# A minibinder on the strands and loops of a Paraglaciecola protein

The surface our binder covered was a stretch of beta strands, with hydrophobic side chains in the middle and polar loops around the rim. It belonged to a Paraglaciecola protein containing an NADH:ubiquinone oxidoreductase intermediate-associated protein 30 domain. Nobody measured binding here; every structure and outcome came from a prediction model.

Target: MNLFKINENDSWQSVNDGVMGGVSKSQLSHVDKLAVFSGHVSLENNGGFASVNRRVFVSNVRDETQVSIRVMGDGKRYQFRLKAASEKGAPSYGVGFTTEANEWQTFHFKLSEFKATLRGKKVLDAPPLNWLEVKQLGFLISDRQEGDFCLLIDSITLDE

Starting binder: YPDDQETFADAIAAIQADPRSVDAVYDRWKRRYERRVAAGLTGPETKDIKTHVNTLGVIRRYIARRQQ

Predicted starting complex, target first:
């Protein structure tokens, strides 16, 4: 199942550190079938993260199904993120991956590898994540990685 | 050099608006990198610019393949 279709009308939304007074910026732009997650991470005003997310609809998959992402990064570390509920106060789930600059890499993730956080803090006793409840996916850069960043995204696929 | 004020996000936005601009965008970023090397600037900023030049090269080849 391909979770990444460029012709969908749902727009990517940036969620950056501006709510904490930070000045980091990000966007996801499409160049034909290729998605480009890019921007600038600033550490000013206790900031230091940038992210993008969008809505998804997942059906007819088992929780043992892995997700695969095909990306080319800049040597920086990123997270792939999932959110099951859209309510305020619900945790978000993330898994980290490290890119080799200008190399195409495919990463495979089980649901068990995702770690729950809320507003950047670890959440103990978060409910187990399942695919049928996933409502959003996204990408995040943090870990005080100040500067310009770019992640090329070719595909996001549920391995059936 | 006025083009050196361009952010990488601005470069990507230009290509998204008009994919035919990719050669010009790639060339100005490549020249920016080359000028920094010629000036002996070898720090993290120059390394980041090189990474962006290589990324633009990938996007350029991707666009070229899609037009065939």

The 68-residue binder met this surface with helices 1 and 3. Each variant was built on the best design so far, the working design, and compared with it.

## Val58Leu

The Val58Leu variant, altered in helix 3, was predicted to be a far weaker binder than the starting design. Valine had nestled against the target's Met72, Trp104 and Leu152. Leucine kept Met72 but traded the others for Asn102, so its shape probably suited this hydrophobic spot poorly. Valine stayed.

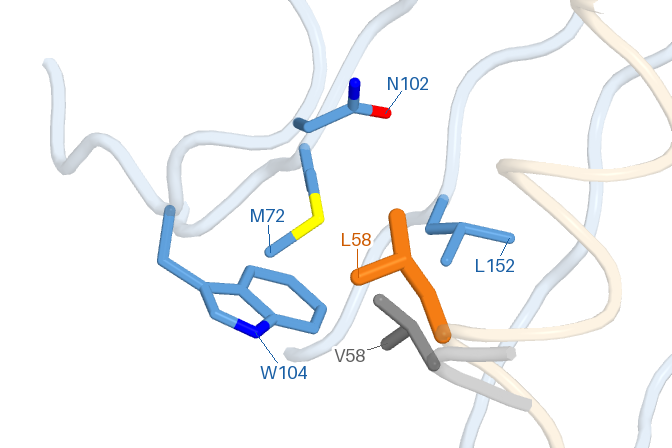
Val58Leu beside target Met72, Asn102, Trp104 and Leu152, with the old side chain gray, the new one orange and target residues blue. Dashes in these pictures mark polar contacts in a single prediction; a bond that most other predictions lack is treated as absent in the text.

## Gln16Ser and Thr51Phe

What Gln16Ser in helix 1 and Thr51Phe in helix 3 did to predicted binding was reduce it. Serine swapped a hydrogen bond with target Ser29 for one with the His30 backbone. Phenylalanine reached target Phe149 and Cys150, but binder positions 51, 54 and 55 all lost their hydrogen bonds to target Asn102, perhaps the greater cost. Neither substitution was kept.

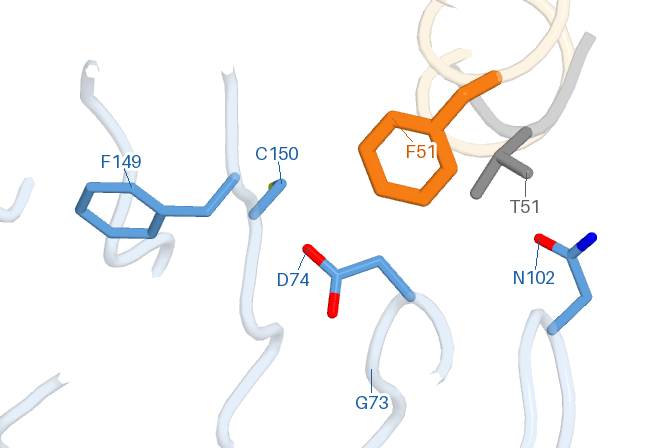
Thr51Phe with target Asp74, Asn102, Phe149 and Cys150.

## Phe8Arg and Ile59Tyr

Once Phe8Arg in helix 1 and Ile59Tyr in helix 3 were introduced, the predicted interaction stayed about as strong, though the binder sat differently. Arginine left target Cys150 for a salt bridge with Glu146, while tyrosine moved from Leu152 to Cys150. The working design stood.

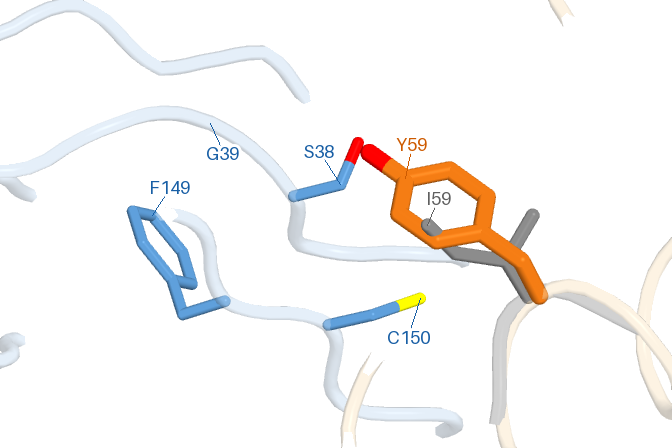
Ile59Tyr near target Phe149 and Cys150, with the old binder laid onto the new pose.

## Asn54His

There was reason to expect that Asn54His, in helix 3, weakened binding. Histidine still touched target Asn102 but lacked asparagine's hydrogen bond, and the binder's Thr55 lost its bond there too. The small amide apparently suited that loop better than a ring, and it stayed.

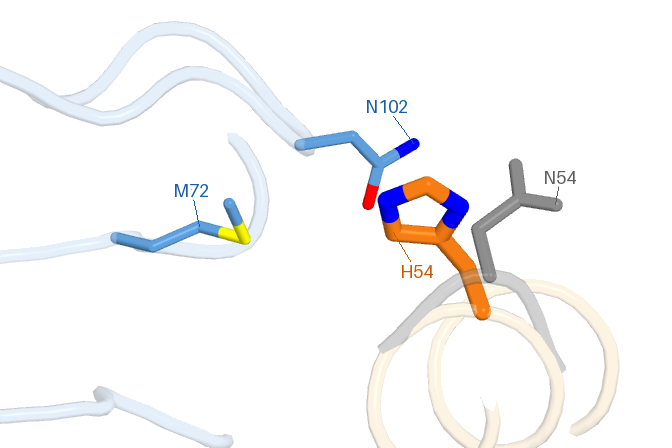
Asn54His beside target Met72 and Asn102.

## Thr55Ile and Val58Ile

The binder with Thr55Ile and Val58Ile fell far short of the working design in the model. Threonine had hydrogen-bonded to target Asn102, and both original residues had touched Leu152. Isoleucine added bulk at each position and removed a hydroxyl at 55, but the model could not place this binder reliably, leaving no contacts to interpret. The pair was dropped.

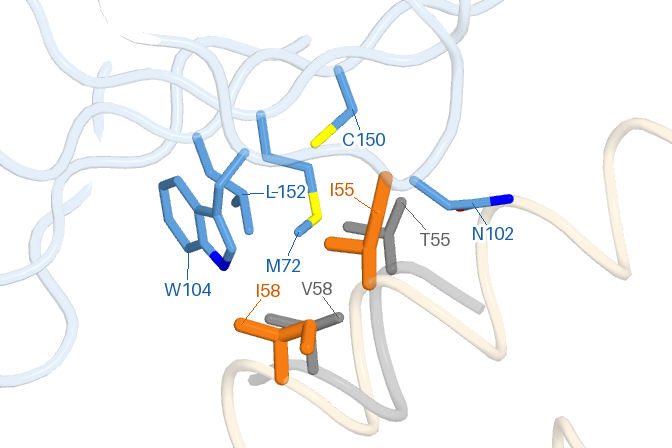
Thr55Ile and Val58Ile with target Met72, Asn102, Trp104 and Leu152.

## Thr51Asn

By the model's reckoning, Thr51Asn made a far stronger binder. Threonine had rested against target Asp74, with a backbone hydrogen bond to Asn102. Asparagine hydrogen-bonded to the Asp74 backbone, and the binder's Asp48 gained a salt bridge with target Lys76. The amide seemed well suited to anchoring helix 3 at this polar loop. This became the working design.

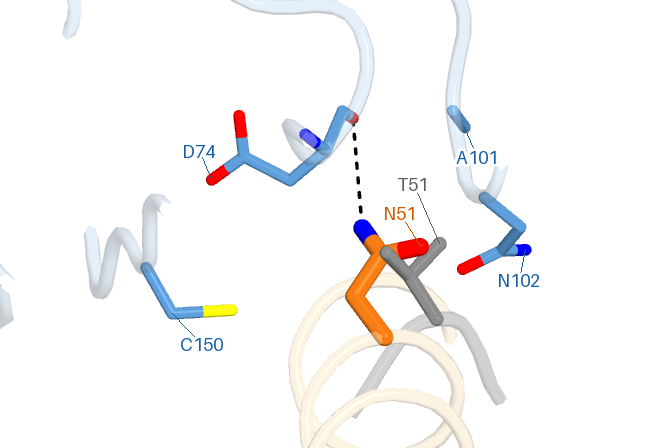
Thr51Asn beside target Asp74 and Asn102.

## Phe8His and Arg66Gln

The variant with Phe8His and Arg66Gln was a far weaker binder in the prediction. Position 8 shifted from target Ser38 to Cys150. At the end of helix 3, neutral glutamine still touched target Asp32 but lost arginine's salt bridge, while escaping the like charge of Lys33. The lost bridge may have mattered, though either substitution could have been responsible. Both were discarded.

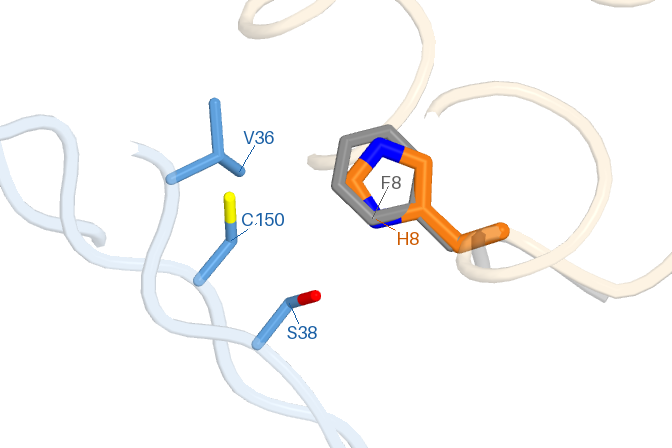
Phe8His with target Val36, Ser38 and Cys150.

## Gln16Tyr and Thr55Tyr

Together, Gln16Tyr and Thr55Tyr sharply reduced computed binding. Position 16 left target His30 and Val31 for Asn9. Where threonine had touched target Leu152, Tyr55 spread from Met72 to Cys150 and hydrogen-bonded to the Gly73 and Asp74 backbone. Those added contacts did not explain the decline, and neither tyrosine was kept.

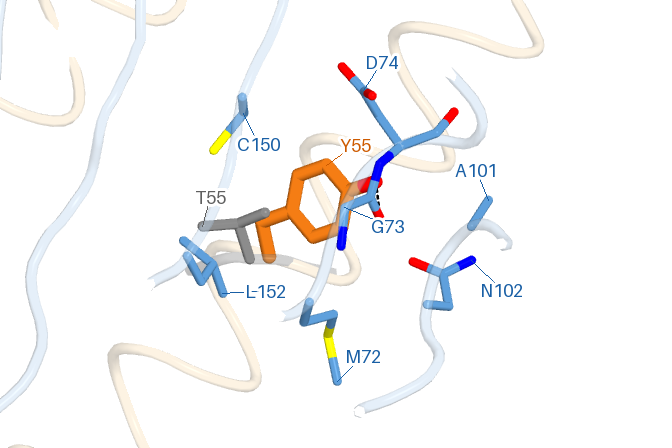
Thr55Tyr with target Met72, Gly73, Asp74, Asn102, Cys150 and Leu152.

## Ala9Met and Ile59Leu

Once Ala9Met and Ile59Leu were introduced, the modelled interaction strengthened. In helix 1, alanine had only grazed target Gln27; methionine lay across Lys25, Ser26, Gln27 and Gly39, with a backbone hydrogen bond to Gln27. Leucine shifted from target Leu152 to Val31, Leu34 and Val36. Fuller coverage of the strands probably helped, though the credit could not be divided. Both were carried forward.

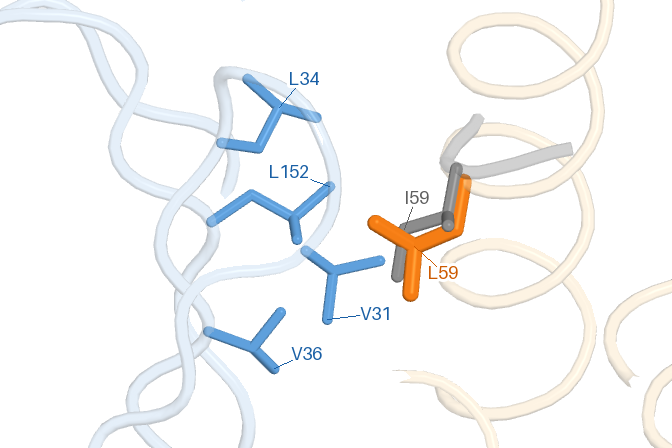
Ile59Leu among target Val31, Leu34, Val36 and Leu152.

## Gln16Ser and His52Phe

There was reason to expect stronger binding from Gln16Ser with His52Phe. Glutamine had touched target Ser29; serine hydrogen-bonded to the His30 backbone. In helix 3, histidine's hydrogen bond to target Asp148 gave way to phenylalanine's contact with nonpolar Cys150, and the binder's Phe8 moved over to target Asp148 and Phe149. Serine had also appeared in a losing pair, so its own contribution remained unclear. Both joined the working design.

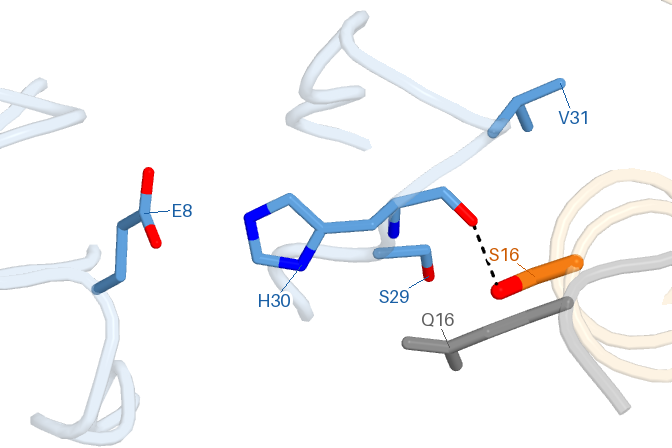
Gln16Ser beside target Ser29, His30 and Val31.

## Phe8Ile

The binder with Phe8Ile roughly matched the working design in predicted binding. Isoleucine lost the backbone hydrogen bond to target Asp148, but still touched Asp148 and Phe149 and added Ser38 and Gly39. An aromatic ring therefore seemed optional, although phenylalanine stayed.

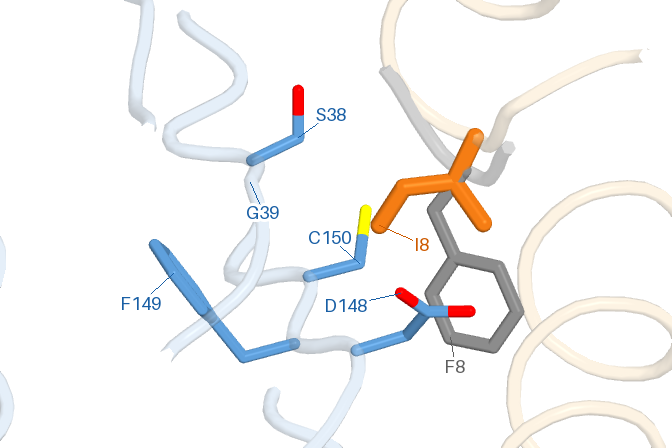
Phe8Ile with target Ser38, Gly39, Asp148 and Phe149.

## Phe8Tyr and Ala13Glu

By the model's reckoning, the variant with Phe8Tyr and Ala13Glu bound about as well as the working design. Tyrosine reproduced phenylalanine's contacts, and glutamate in helix 1, like alanine, only skimmed the target near Gln27. The binder's Asp48 salt bridge and Asn51 bond to target Asp74 disappeared without evident net cost, a caution against crediting single bonds. Neither substitution was adopted.

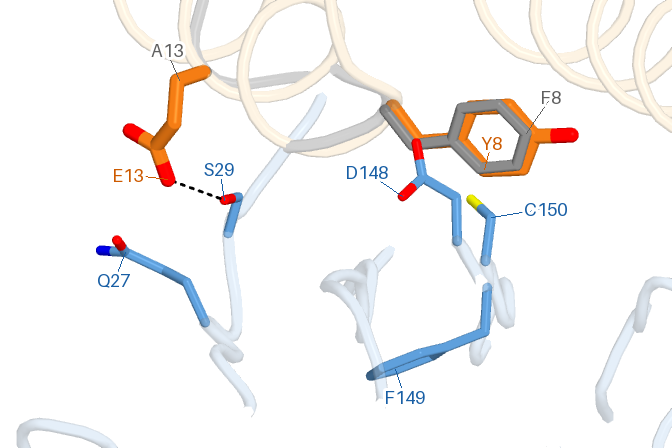
Phe8Tyr and Ala13Glu with target Gln27, Ser29, Asp148 and Phe149.

## Val58Ile

The Val58Ile variant was essentially no different from the working design in computed binding. Isoleucine kept the contact with target Met72 and added Asn102. Unlike leucine, it shares valine's branching next to the backbone, which might explain the tolerance, though the binder had changed since leucine was tried. Valine remained.

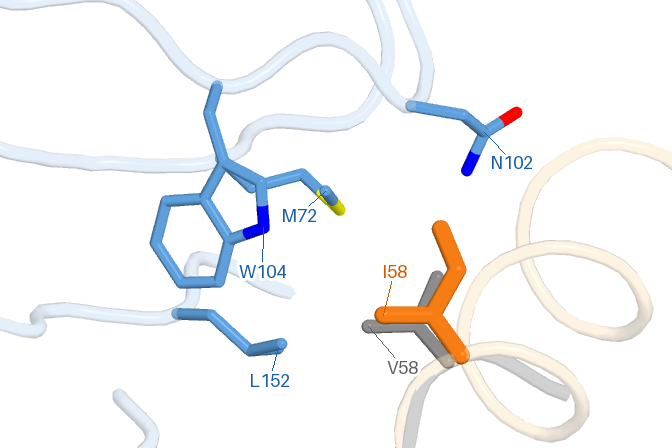
Val58Ile beside target Met72, Asn102, Trp104 and Leu152.

## Tyr62Arg

What Tyr62Arg, in helix 3, did to predicted binding was essentially nothing. Tyrosine had covered target Val31, Asp32 and Leu34 and hydrogen-bonded to the Lys33 backbone. Arginine kept Leu34 and engaged Asp32 through a salt bridge and a bond to its backbone, apparently an even trade. Tyrosine was retained.

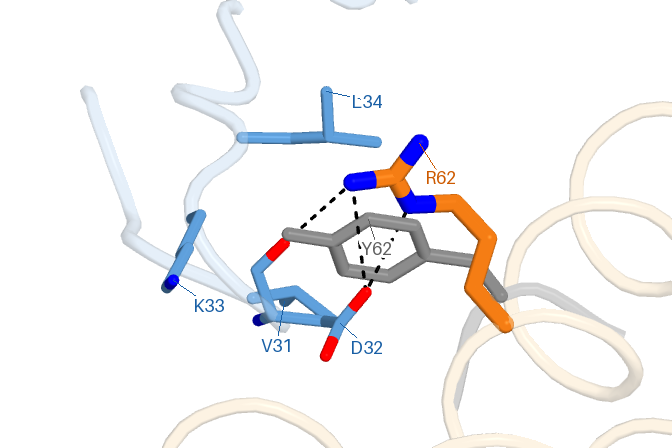
Tyr62Arg with target Val31, Asp32, Lys33 and Leu34.

## Phe8Pro and Ala13Trp

With Phe8Pro and Ala13Trp in place, the modelled interaction weakened. Proline still touched target Asp148 but lost Phe149 and the backbone hydrogen bond, and it may have strained helix 1. Tryptophan, for all its size, only brushed target Gln27. The pair was set aside.

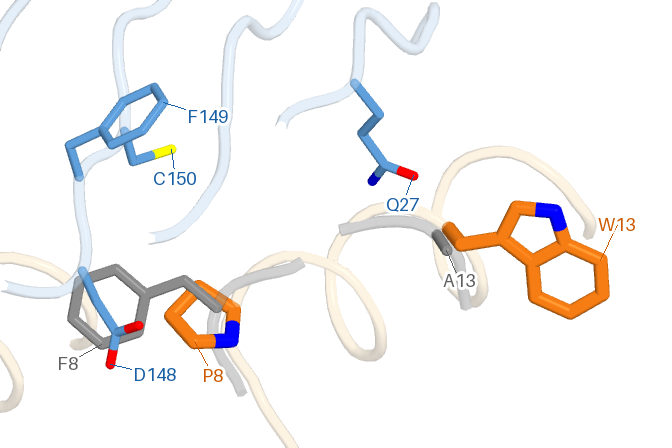
Phe8Pro and Ala13Trp with target Gln27, Asp148 and Phe149.

## Phe8Asp and Thr55Val

Phe8Asp with Thr55Val was expected to weaken binding. Aspartate gave up phenylalanine's contacts and put a negative charge near target Asp148. Valine kept target Leu152 and added Cys150, but had no hydroxyl to bond with Asn102. Either change could have hurt, and neither was kept.

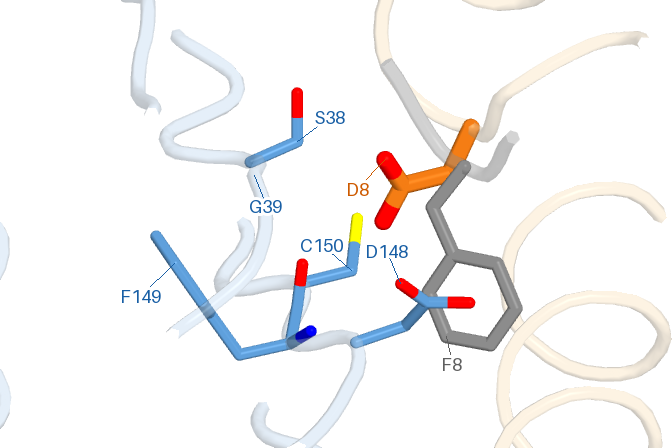
Phe8Asp near target Asp148, Phe149 and Cys150.

## The resulting design

The best design overall carried Ala9Met, Gln16Ser, Thr51Asn, His52Phe and Ile59Leu. It was predicted to bind far better than the starting binder, through a confidently modelled interface.

Final binder: YPDDQETFMDAIAAISADPRSVDAVYDRWKRRYERRVAAGLTGPETKDIKNFVNTLGVLRRYIARRQQ

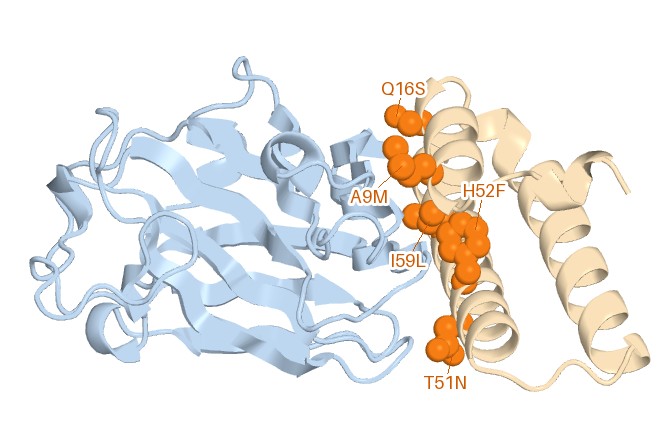
The final complex, with the target pale blue, the binder pale orange and the side chains that differ from the start as orange spheres.

## What this target wants

Across the strands, the predictions favored hydrophobic binder residues: Met9 over target Lys25 to Gln27, Ile12 and Phe52 at Cys150, valine or isoleucine at 58 against Met72, and Leu59, which finally rested on Leu152. Binder Ile15 and Ile63 covered target Val31 but, like Ile12, were never varied.

At the target's Asp74 and Asn102 loops, they favored small polar side chains: Asn51, the clearest single gain, with Asn54 and Thr55. Binder Ser16 reached the target's His30 backbone, and Arg66 paired with Asp32. Position 8 accepted phenylalanine, isoleucine or tyrosine, and position 62 tyrosine or arginine.

The predictions argued against leucine at 58 and histidine at 54. On evidence from paired substitutions only, they also discouraged replacing Thr55 or Arg66, phenylalanine at 51, tyrosine at 16, and histidine, proline or aspartate at 8.